# Substitutions in an antibody Fv against a YlzJ-like protein

The target was a YlzJ-like protein: MISEEQLDLYRVESTLLRVIRDVSPANDVRGIVVAWDDESVLIRKKNRRVVKLSRGYVYQPHGDERPPEYMLPQEPIEPDTVSDDDE

The starting binder was an antibody Fv: VH: QVQLVQSGAEVKKPGSSVKVSCKASGGTFTRSTFHWVRQAPGQGLEWIGRIYPYNGETNYNQKFKGRATITADKSTSTAYMELSSLRSEDTAVYYCARIPNYGPIGVPYWGQGTLVTVSS VL: QIQLTQSPSSLSASVGDRVTITCSASSSIDDVYWYQQKPGKAPKAWIYYTQFLASGVPSRFSGSGSGTDYTLTISSLQPEDFATYYCQQRDSDPWTFGGGTKVEIK

Co-folded model of the target and the binder:
Amino acid sequence: MISEEQLDLYRVESTLLRVIRDVSPANDVRGIVVAWDDESVLIRKKNRRVVKLSRGYVYQPHGDERPPEYMLPQEPIEPDTVSDDDE
Amino acid sequence: QVQLVQSGAEVKKPGSSVKVSCKASGGTFTRSTFHWVRQAPGQGLEWIGRIYPYNGETNYNQKFKGRATITADKSTSTAYMELSSLRSEDTAVYYCARIPNYGPIGVPYWGQGTLVTVSS
Amino acid sequence: QIQLTQSPSSLSASVGDRVTITCSASSSIDDVYWYQQKPGKAPKAWIYYTQFLASGVPSRFSGSGSGTDYTLTISSLQPEDFATYYCQQRDSDPWTFGGGTKVEIK
């Protein structure tokens, strides 16, 4: 979970965040932190709507690299992979 | 439990000053913002200003700048509002309100109010 | 300074009625905050960030709006809802409140 100190720093600096919910970038939320509690973070999006998100999601500056565990698979591996061995 | 207890009612003469205290218990004092709001008899609510005790930053309604001074004492967990050069139109109930930076999302906790009566 | 105009200033309704209170801002704002105040008491936080109910607020209350026009709605008015309701903006200093709407039960 993101710490209180980090949330307060993002709030004070109005850092534009990428909130990562799963491996799909289409499900990311972008915005700034406006409030939180033990379980949730409120994010104001650029359309000015506020959404309440799980505090357990990944919160990072929008310019940072997406963590590897949240990247979609890259282009397919060449045919000499393990699955080719089954052929 | 977050609680705010304000100092007692005061009767003042025009031209004098009043200093209202707001003692906080519960939560983290320095990680909250403290706001002062007043309500004249039978009237609505008027924001005076705020303090963030973590770094001491204050912001005032321009209407009160030069007359209002908002301070905080970390050692006693107490916020203060002083209003100088009092006039009869300053007669009001003065409220402090605490907005935590974390915990309940954005919900202010209000003190019980302090009646300040300014009469000649 | 952003001015908030509440309408109506007072209303009288029966138990069970649907009640709507409006709050209009003089310029576009992100959110409003609603307070309930009963006579002789401090205001209570009621709705924050336009739509989220404060702890303990009954689900018959709701808030909505955007830009300059915001509403507080009571779906089925109850006797305990007799109070004055204030909207507030926090977009710019000074923070400002609407003039209040007094809700009376017929």

Binder residues are labelled VH or VL and numbered sequentially along each chain, so any residue without a chain label belongs to the target. All structures and binding outcomes here were computed, and none was measured.

The site centred on the target strands carrying Val34, Ala35, Trp36 and Leu42, with acidic Glu4 and Asp37 and basic Arg44, Arg48 and Lys52 around them. In the starting model, CDR-H3 lay along Trp36, CDR-L2 covered Val34 and Leu42, and CDR-L1 faced the arginines. Each trial made one substitution in the parent sequence, meaning the best design up to that point, and was judged against it.

1. VL Asp30Ser removed a CDR-L1 carboxylate that rested against Arg44 and formed salt bridges with Arg44 and Arg48. The variant was predicted to bind more weakly. It gave no reliable pose, so its contacts could not be read, but a short, neutral serine presumably could not replace the attraction between an acid and this basic patch.

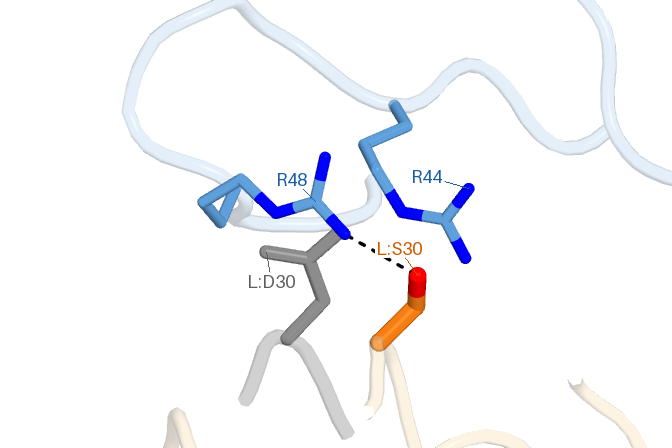
VL Asp30Ser, with the old side chain in gray, the new one in orange, and target Arg44 and Arg48 in blue. Dashes in these pictures mark polar contacts in a single prediction; some don't hold up in repeat predictions, and the text doesn't count them.

2. VH Gly103Glu put an acidic side chain on a CDR-H3 glycine whose backbone was hydrogen-bonded to the backbone of Trp36. It came out far behind in the prediction, and the complex could not be modelled with confidence. Main-chain pairing requires a close approach, which may have left little room for a side chain, particularly a charged one near the target's acidic loop.

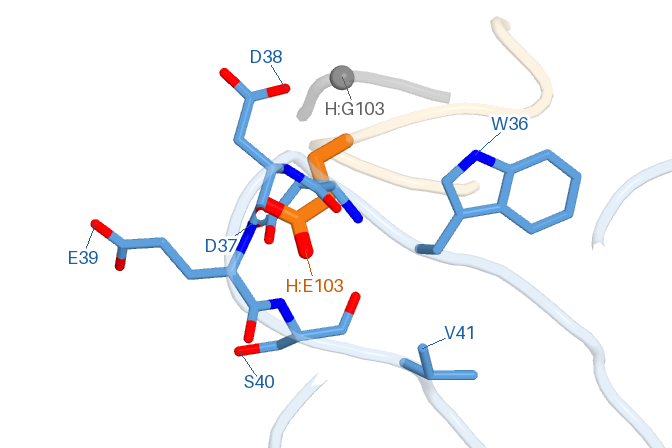
VH Gly103Glu laid onto the parent's pose, beside target Trp36, Asp37, Asp38 and Glu39.

3. VL Tyr49Met replaced the CDR-L2 ring that lay over Val34, Ala35 and Leu42. This was a much poorer predicted binder, with no dependable placement on the target. Methionine is hydrophobic too, so the patch probably favored the broad, rigid face of a ring over a thin, flexible chain.

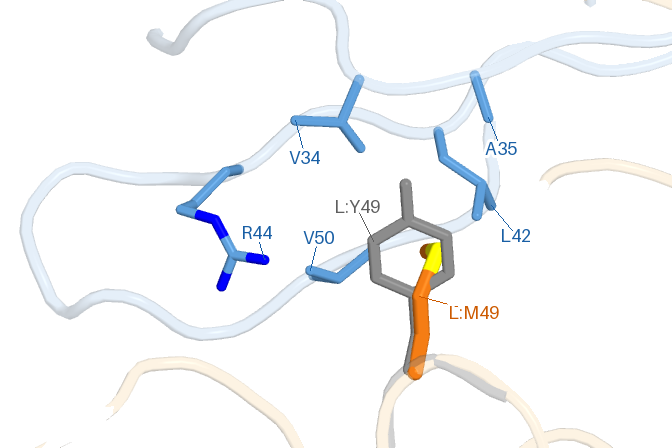
VL Tyr49Met superposed on the parent's pose, with target Val34, Ala35 and Leu42.

4. VL Asp31Ile exchanged a CDR-L1 aspartate, salt-bridged to Arg44, for a branched hydrocarbon. The substitution was predicted to be harmful, and the binding geometry was left uncertain. As at the neighbouring position, the likely cost was the loss of a charged partner for the target's arginines.

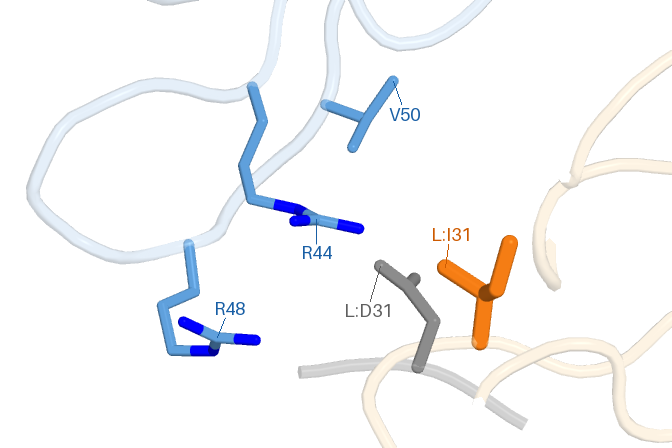
VL Asp31Ile near target Arg44, Arg48 and Val50.

5. VH Asn101Ile changed a CDR-H3 residue that only grazed Asp8, Arg11 and Trp36. It was predicted to be harmless but brought no advantage, and the parent sequence stayed as it was. The isoleucine brushed Arg11. Elsewhere, VH Tyr102 gained packing against Asp8 and VL Phe52 against Val50, while VL Asp30 lost its salt bridge to Arg44. These shifts may have cancelled, or the position may have been too peripheral to matter much.

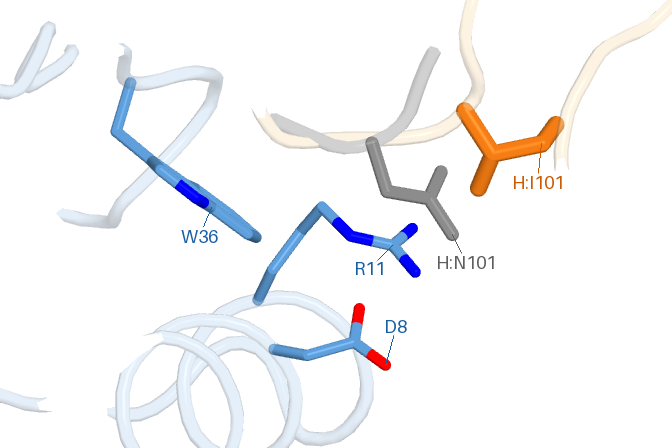
VH Asn101Ile with target Asp8, Arg11 and Trp36.

6. VH Ile105Glu introduced a charge where the CDR-H3 isoleucine nestled against Ala35, Trp36, Asp37 and Leu42. The variant was predicted to bind much more weakly. No trustworthy pose emerged, but a carboxylate would probably have been poorly solvated on this largely nonpolar surface and repelled by Asp37.

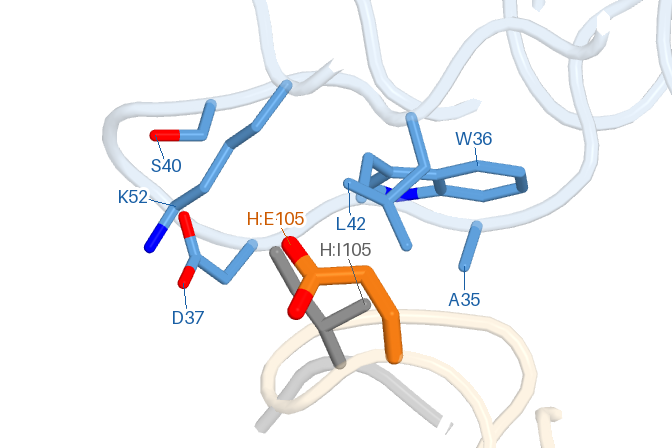
VH Ile105Glu laid onto the parent's pose, among target Ala35, Trp36, Asp37 and Leu42.

7. VH Pro104Arg replaced a CDR-H3 proline that made only glancing contact with Asp37. The variant was predicted to bind much more tightly and became the parent sequence. The pose shifted, and the arginine lay against Glu4, Trp36 and Asp37 while forming salt bridges with Glu4 and Asp38. VH Ile105 also gained a main-chain hydrogen bond to Trp36. A long basic side chain apparently suited this acidic flank well enough to outweigh its closeness to Arg55, the loss of VH Tyr102's packing against Trp36, and the loss of the bridge from VL Asp30 to Arg44.

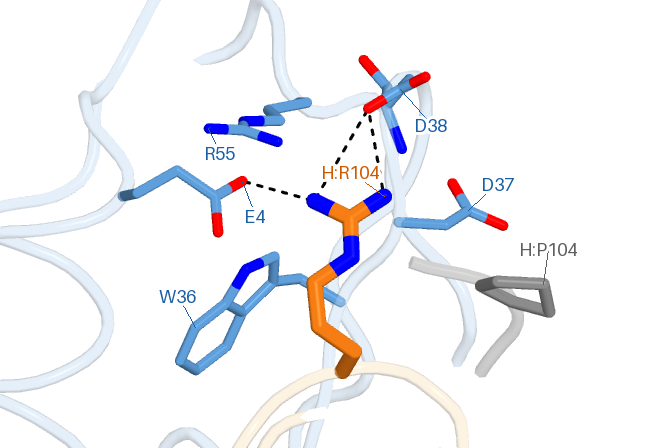
VH Pro104Arg, with the old binder laid onto the new pose, and target Glu4, Trp36, Asp37, Asp38 and Arg55.

8. VH Ile105Arg placed another arginine next door, where isoleucine contacted Ala35, Trp36, Asp37 and Leu42 and now paired with the Trp36 backbone. It fell far behind the new parent sequence in the prediction and yielded no convincing complex. Despite the nearby Asp37, this spot seemed to call for compact nonpolar packing, which a long chain ending in a guanidinium group would supply poorly.

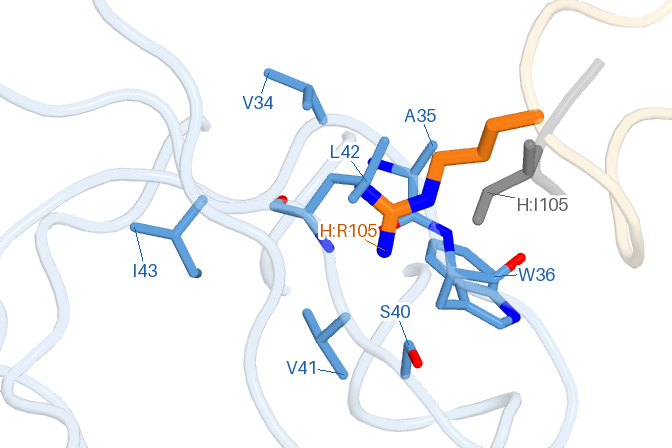
VH Ile105Arg superposed on the parent's pose, with target Val34, Ala35, Trp36 and Leu42.

9. VH Ile105Lys put a slimmer cation in place of the same isoleucine, against Ala35, Trp36, Asp37 and Leu42. It was predicted to be very harmful, and again the pose was unresolved. With both signs of charge faring badly, poor shape and the cost of desolvation were likelier explanations than repulsion alone.

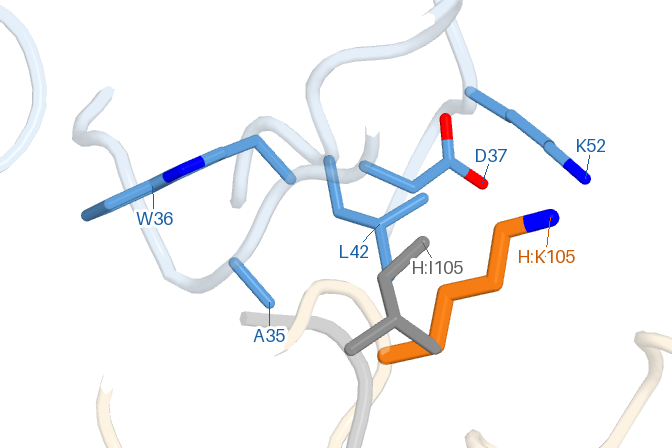
VH Ile105Lys laid onto the parent's pose, near target Trp36, Asp37, Leu42 and Lys52.

10. VH Ile105Met offered an unbranched, uncharged side chain to the surface formed by Ala35, Trp36, Asp37 and Leu42. The result was a much poorer predicted binder. Methionine kept the backbone hydrogen bond and touched Trp36, Asp37 and Leu42, trading Ala35 for Ser40. So small a change in contacts did not explain so large a loss, though it suggested that isoleucine's compact, branched shape mattered beyond its hydrophobicity.

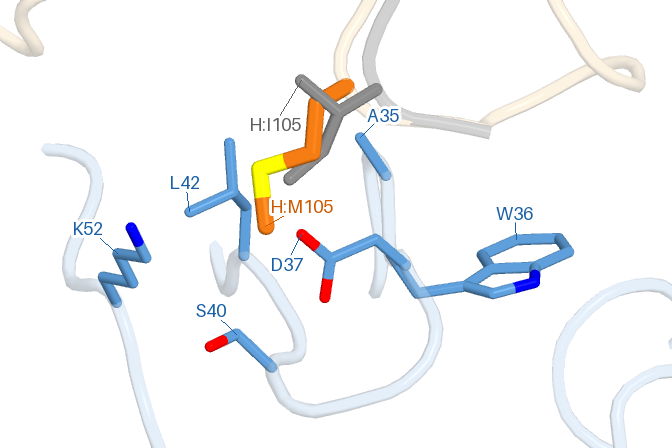
VH Ile105Met among target Ala35, Trp36, Asp37, Ser40 and Leu42.

11. VH Gly103Ile added a β-branched side chain to the glycine that paired with the Trp36 main chain. The variant was predicted to bind more weakly. The isoleucine only skimmed Trp36 and Asp37, the hydrogen bond was gone, and VH Arg104 no longer rested on Trp36. The side chain probably kept the loop from settling against the strand.

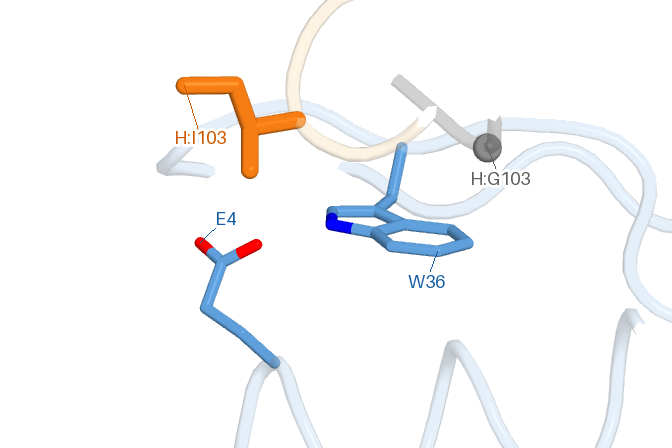
VH Gly103Ile, with the old binder laid onto the new pose, beside target Glu4 and Trp36.

12. VH Gly103Val put a smaller branched residue at the same backbone contact with Trp36. It came out far behind in the prediction. Valine lacked the hydrogen bond and made only faint contact with Arg11 and Trp36, while VH Arg104 drew away from Trp36, Asp37 and Arg55. A disturbed loop conformation was again the likely cause, although the contacts did not clearly explain why valine fared worse than the larger isoleucine.

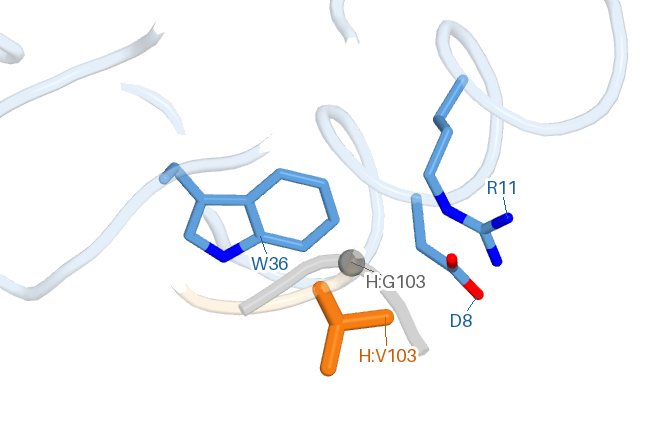
VH Gly103Val with target Asp8, Arg11 and Trp36.

13. VH Gly106Pro replaced a CDR-H3 glycine that had no consistent contact with the target. The substitution was predicted to be helpful and was carried forward with VH Arg104. The proline just reached Ala35, VH Ile105 lost its packing there, and VL Phe52 picked up Val51. With so little new direct contact, the benefit may have come from the proline ring restricting the loop to a shape suited to binding.

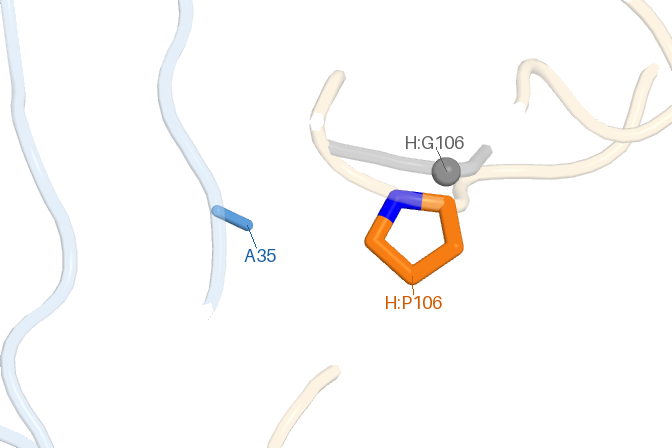
VH Gly106Pro beside target Ala35.

14. VH Tyr102Asp changed a CDR-H3 tyrosine that had originally leaned on Glu4 and Trp36 but by now only brushed Asp8, Arg11 and Trp36. The variant was a better predicted binder and became the parent sequence. Aspartate made the same light contacts, and VH Ile105 lost its packing against Leu42, so the contacts did not account for the gain. Longer-range attraction to Arg11 was one possibility, though no salt bridge appeared.

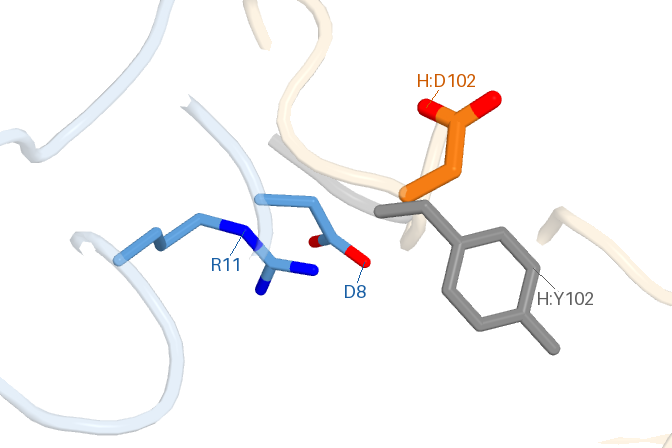
VH Tyr102Asp near target Asp8 and Arg11.

15. VH Ile105Pro replaced the isoleucine, which still lay against Trp36 and Asp37 and shared a backbone hydrogen bond with Trp36. The variant was predicted to bind much more weakly. Proline scarcely met Ala35 and Trp36, and the hydrogen bond disappeared. VH Arg104 lost its packing against Asp37, the framework residue VL Tyr48 lost Leu42 and its hydrogen bond to Lys52, and VH Arg31 approached the like-charged Arg11, although VL Tyr49 gained Val50. Having neither an amide hydrogen nor isoleucine's shape, proline probably unseated the loop, with effects that spread to VL.

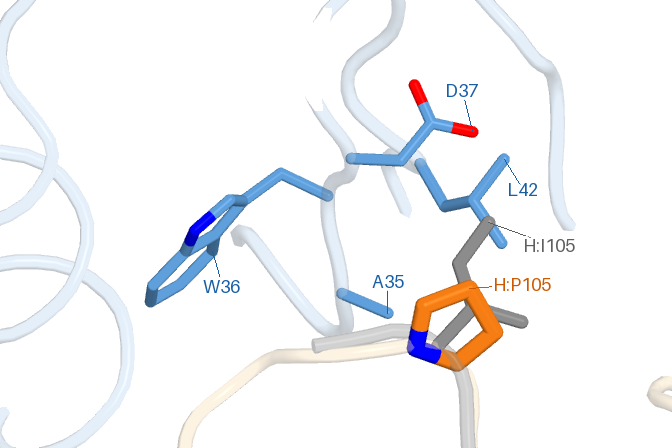
VH Ile105Pro with target Ala35, Trp36, Asp37 and Leu42.

16. VH Gly103Met placed a flexible, unbranched side chain on the glycine hydrogen-bonded to Trp36. It was predicted to be very harmful, and no well-defined pose was obtained. Taken with glutamate, isoleucine and valine, this suggested that the difficulty went beyond charge or branching, and that the position needed glycine's small size or backbone freedom.

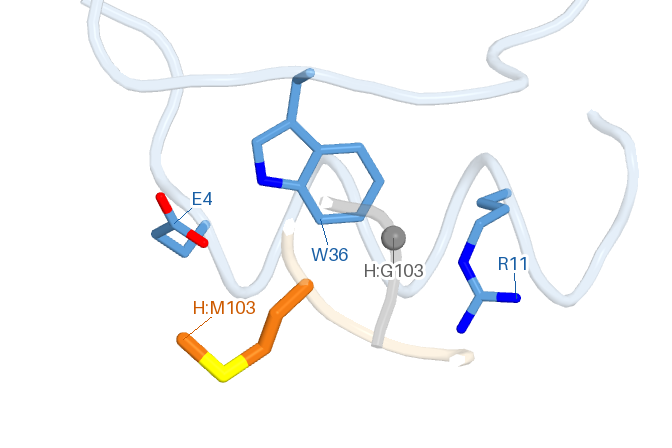
VH Gly103Met near target Glu4, Arg11 and Trp36.

17. VH Arg104Ser removed the side chain that bridged to Glu4 and Asp38, lay across Trp36 and Asp37, and sat close to Arg55. The variant came out far behind in the prediction. Serine formed no salt bridges and only grazed Ala35 and Trp36. VH Ile105 lost its backbone hydrogen bond and its contact with Asp37, and VL Tyr48 lost its bond to Lys52. A new salt bridge from VH Arg31 to Asp8 did not compensate, nor did packing of VH Ile105 against Leu42 and VL Tyr49 against Val50. The gain in trial 7 therefore seemed to depend on arginine itself, more than on removing proline.

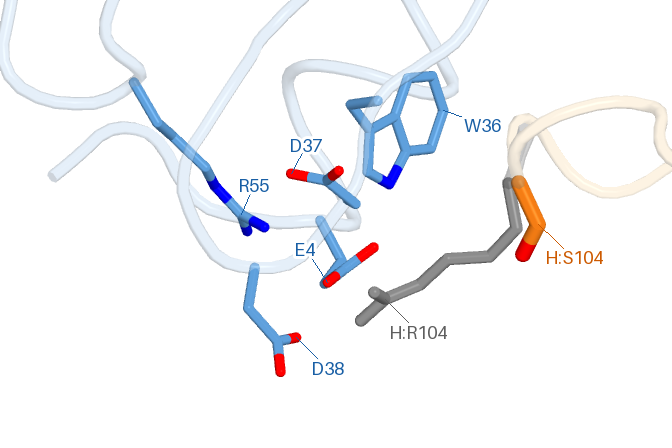
VH Arg104Ser with target Glu4, Trp36, Asp37, Asp38 and Arg55.

The best design was that of trial 14, which carried VH Pro104Arg, VH Gly106Pro and VH Tyr102Asp with VL unchanged, and it was predicted to bind much more tightly than the starting Fv. Its sequence was: VH: QVQLVQSGAEVKKPGSSVKVSCKASGGTFTRSTFHWVRQAPGQGLEWIGRIYPYNGETNYNQKFKGRATITADKSTSTAYMELSSLRSEDTAVYYCARIPNDGRIPVPYWGQGTLVTVSS VL: QIQLTQSPSSLSASVGDRVTITCSASSSIDDVYWYQQKPGKAPKAWIYYTQFLASGVPSRFSGSGSGTDYTLTISSLQPEDFATYYCQQRDSDPWTFGGGTKVEIK

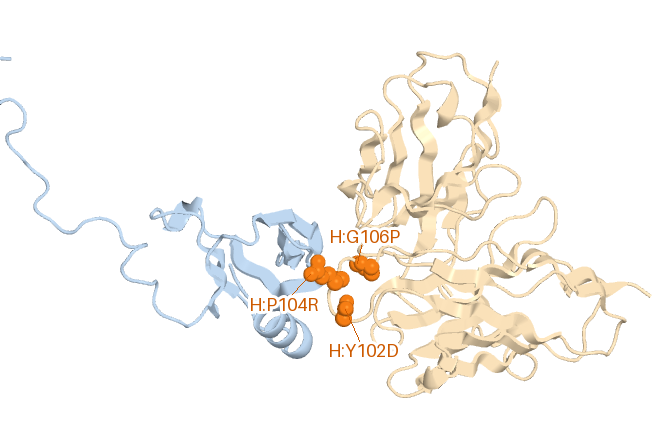
The whole final complex, with the target in pale blue, the binder in pale orange, and the side chains that differ from the start as orange spheres.

Against this target, the predictions favored a CDR-H3 that paired its backbone with Trp36 through VH Gly103 and VH Ile105, with VH Arg104 between them reaching Glu4 and Asp38. Every replacement tried for that glycine was predicted to be harmful, and the compact, branched isoleucine was strongly preferred to charged residues, methionine or proline. The flanking positions were more accommodating: aspartate was favored at VH 102 and proline at VH 106, while VH 101 accepted asparagine or isoleucine.

On VL, the predictions favored acids at positions 30 and 31, facing Arg48 and Arg44, and an aromatic ring at position 49 over Val34 and Leu42. VL Tyr48 and VL Phe52 completed the modelled interface around Leu42 and Val50 to Lys52, although neither was varied. The changes to avoid, by these predictions, were neutralizing the CDR-L1 acids, giving up the VL Tyr49 ring or the VH Arg104 side chain, and disturbing the close fit of CDR-H3 along Trp36.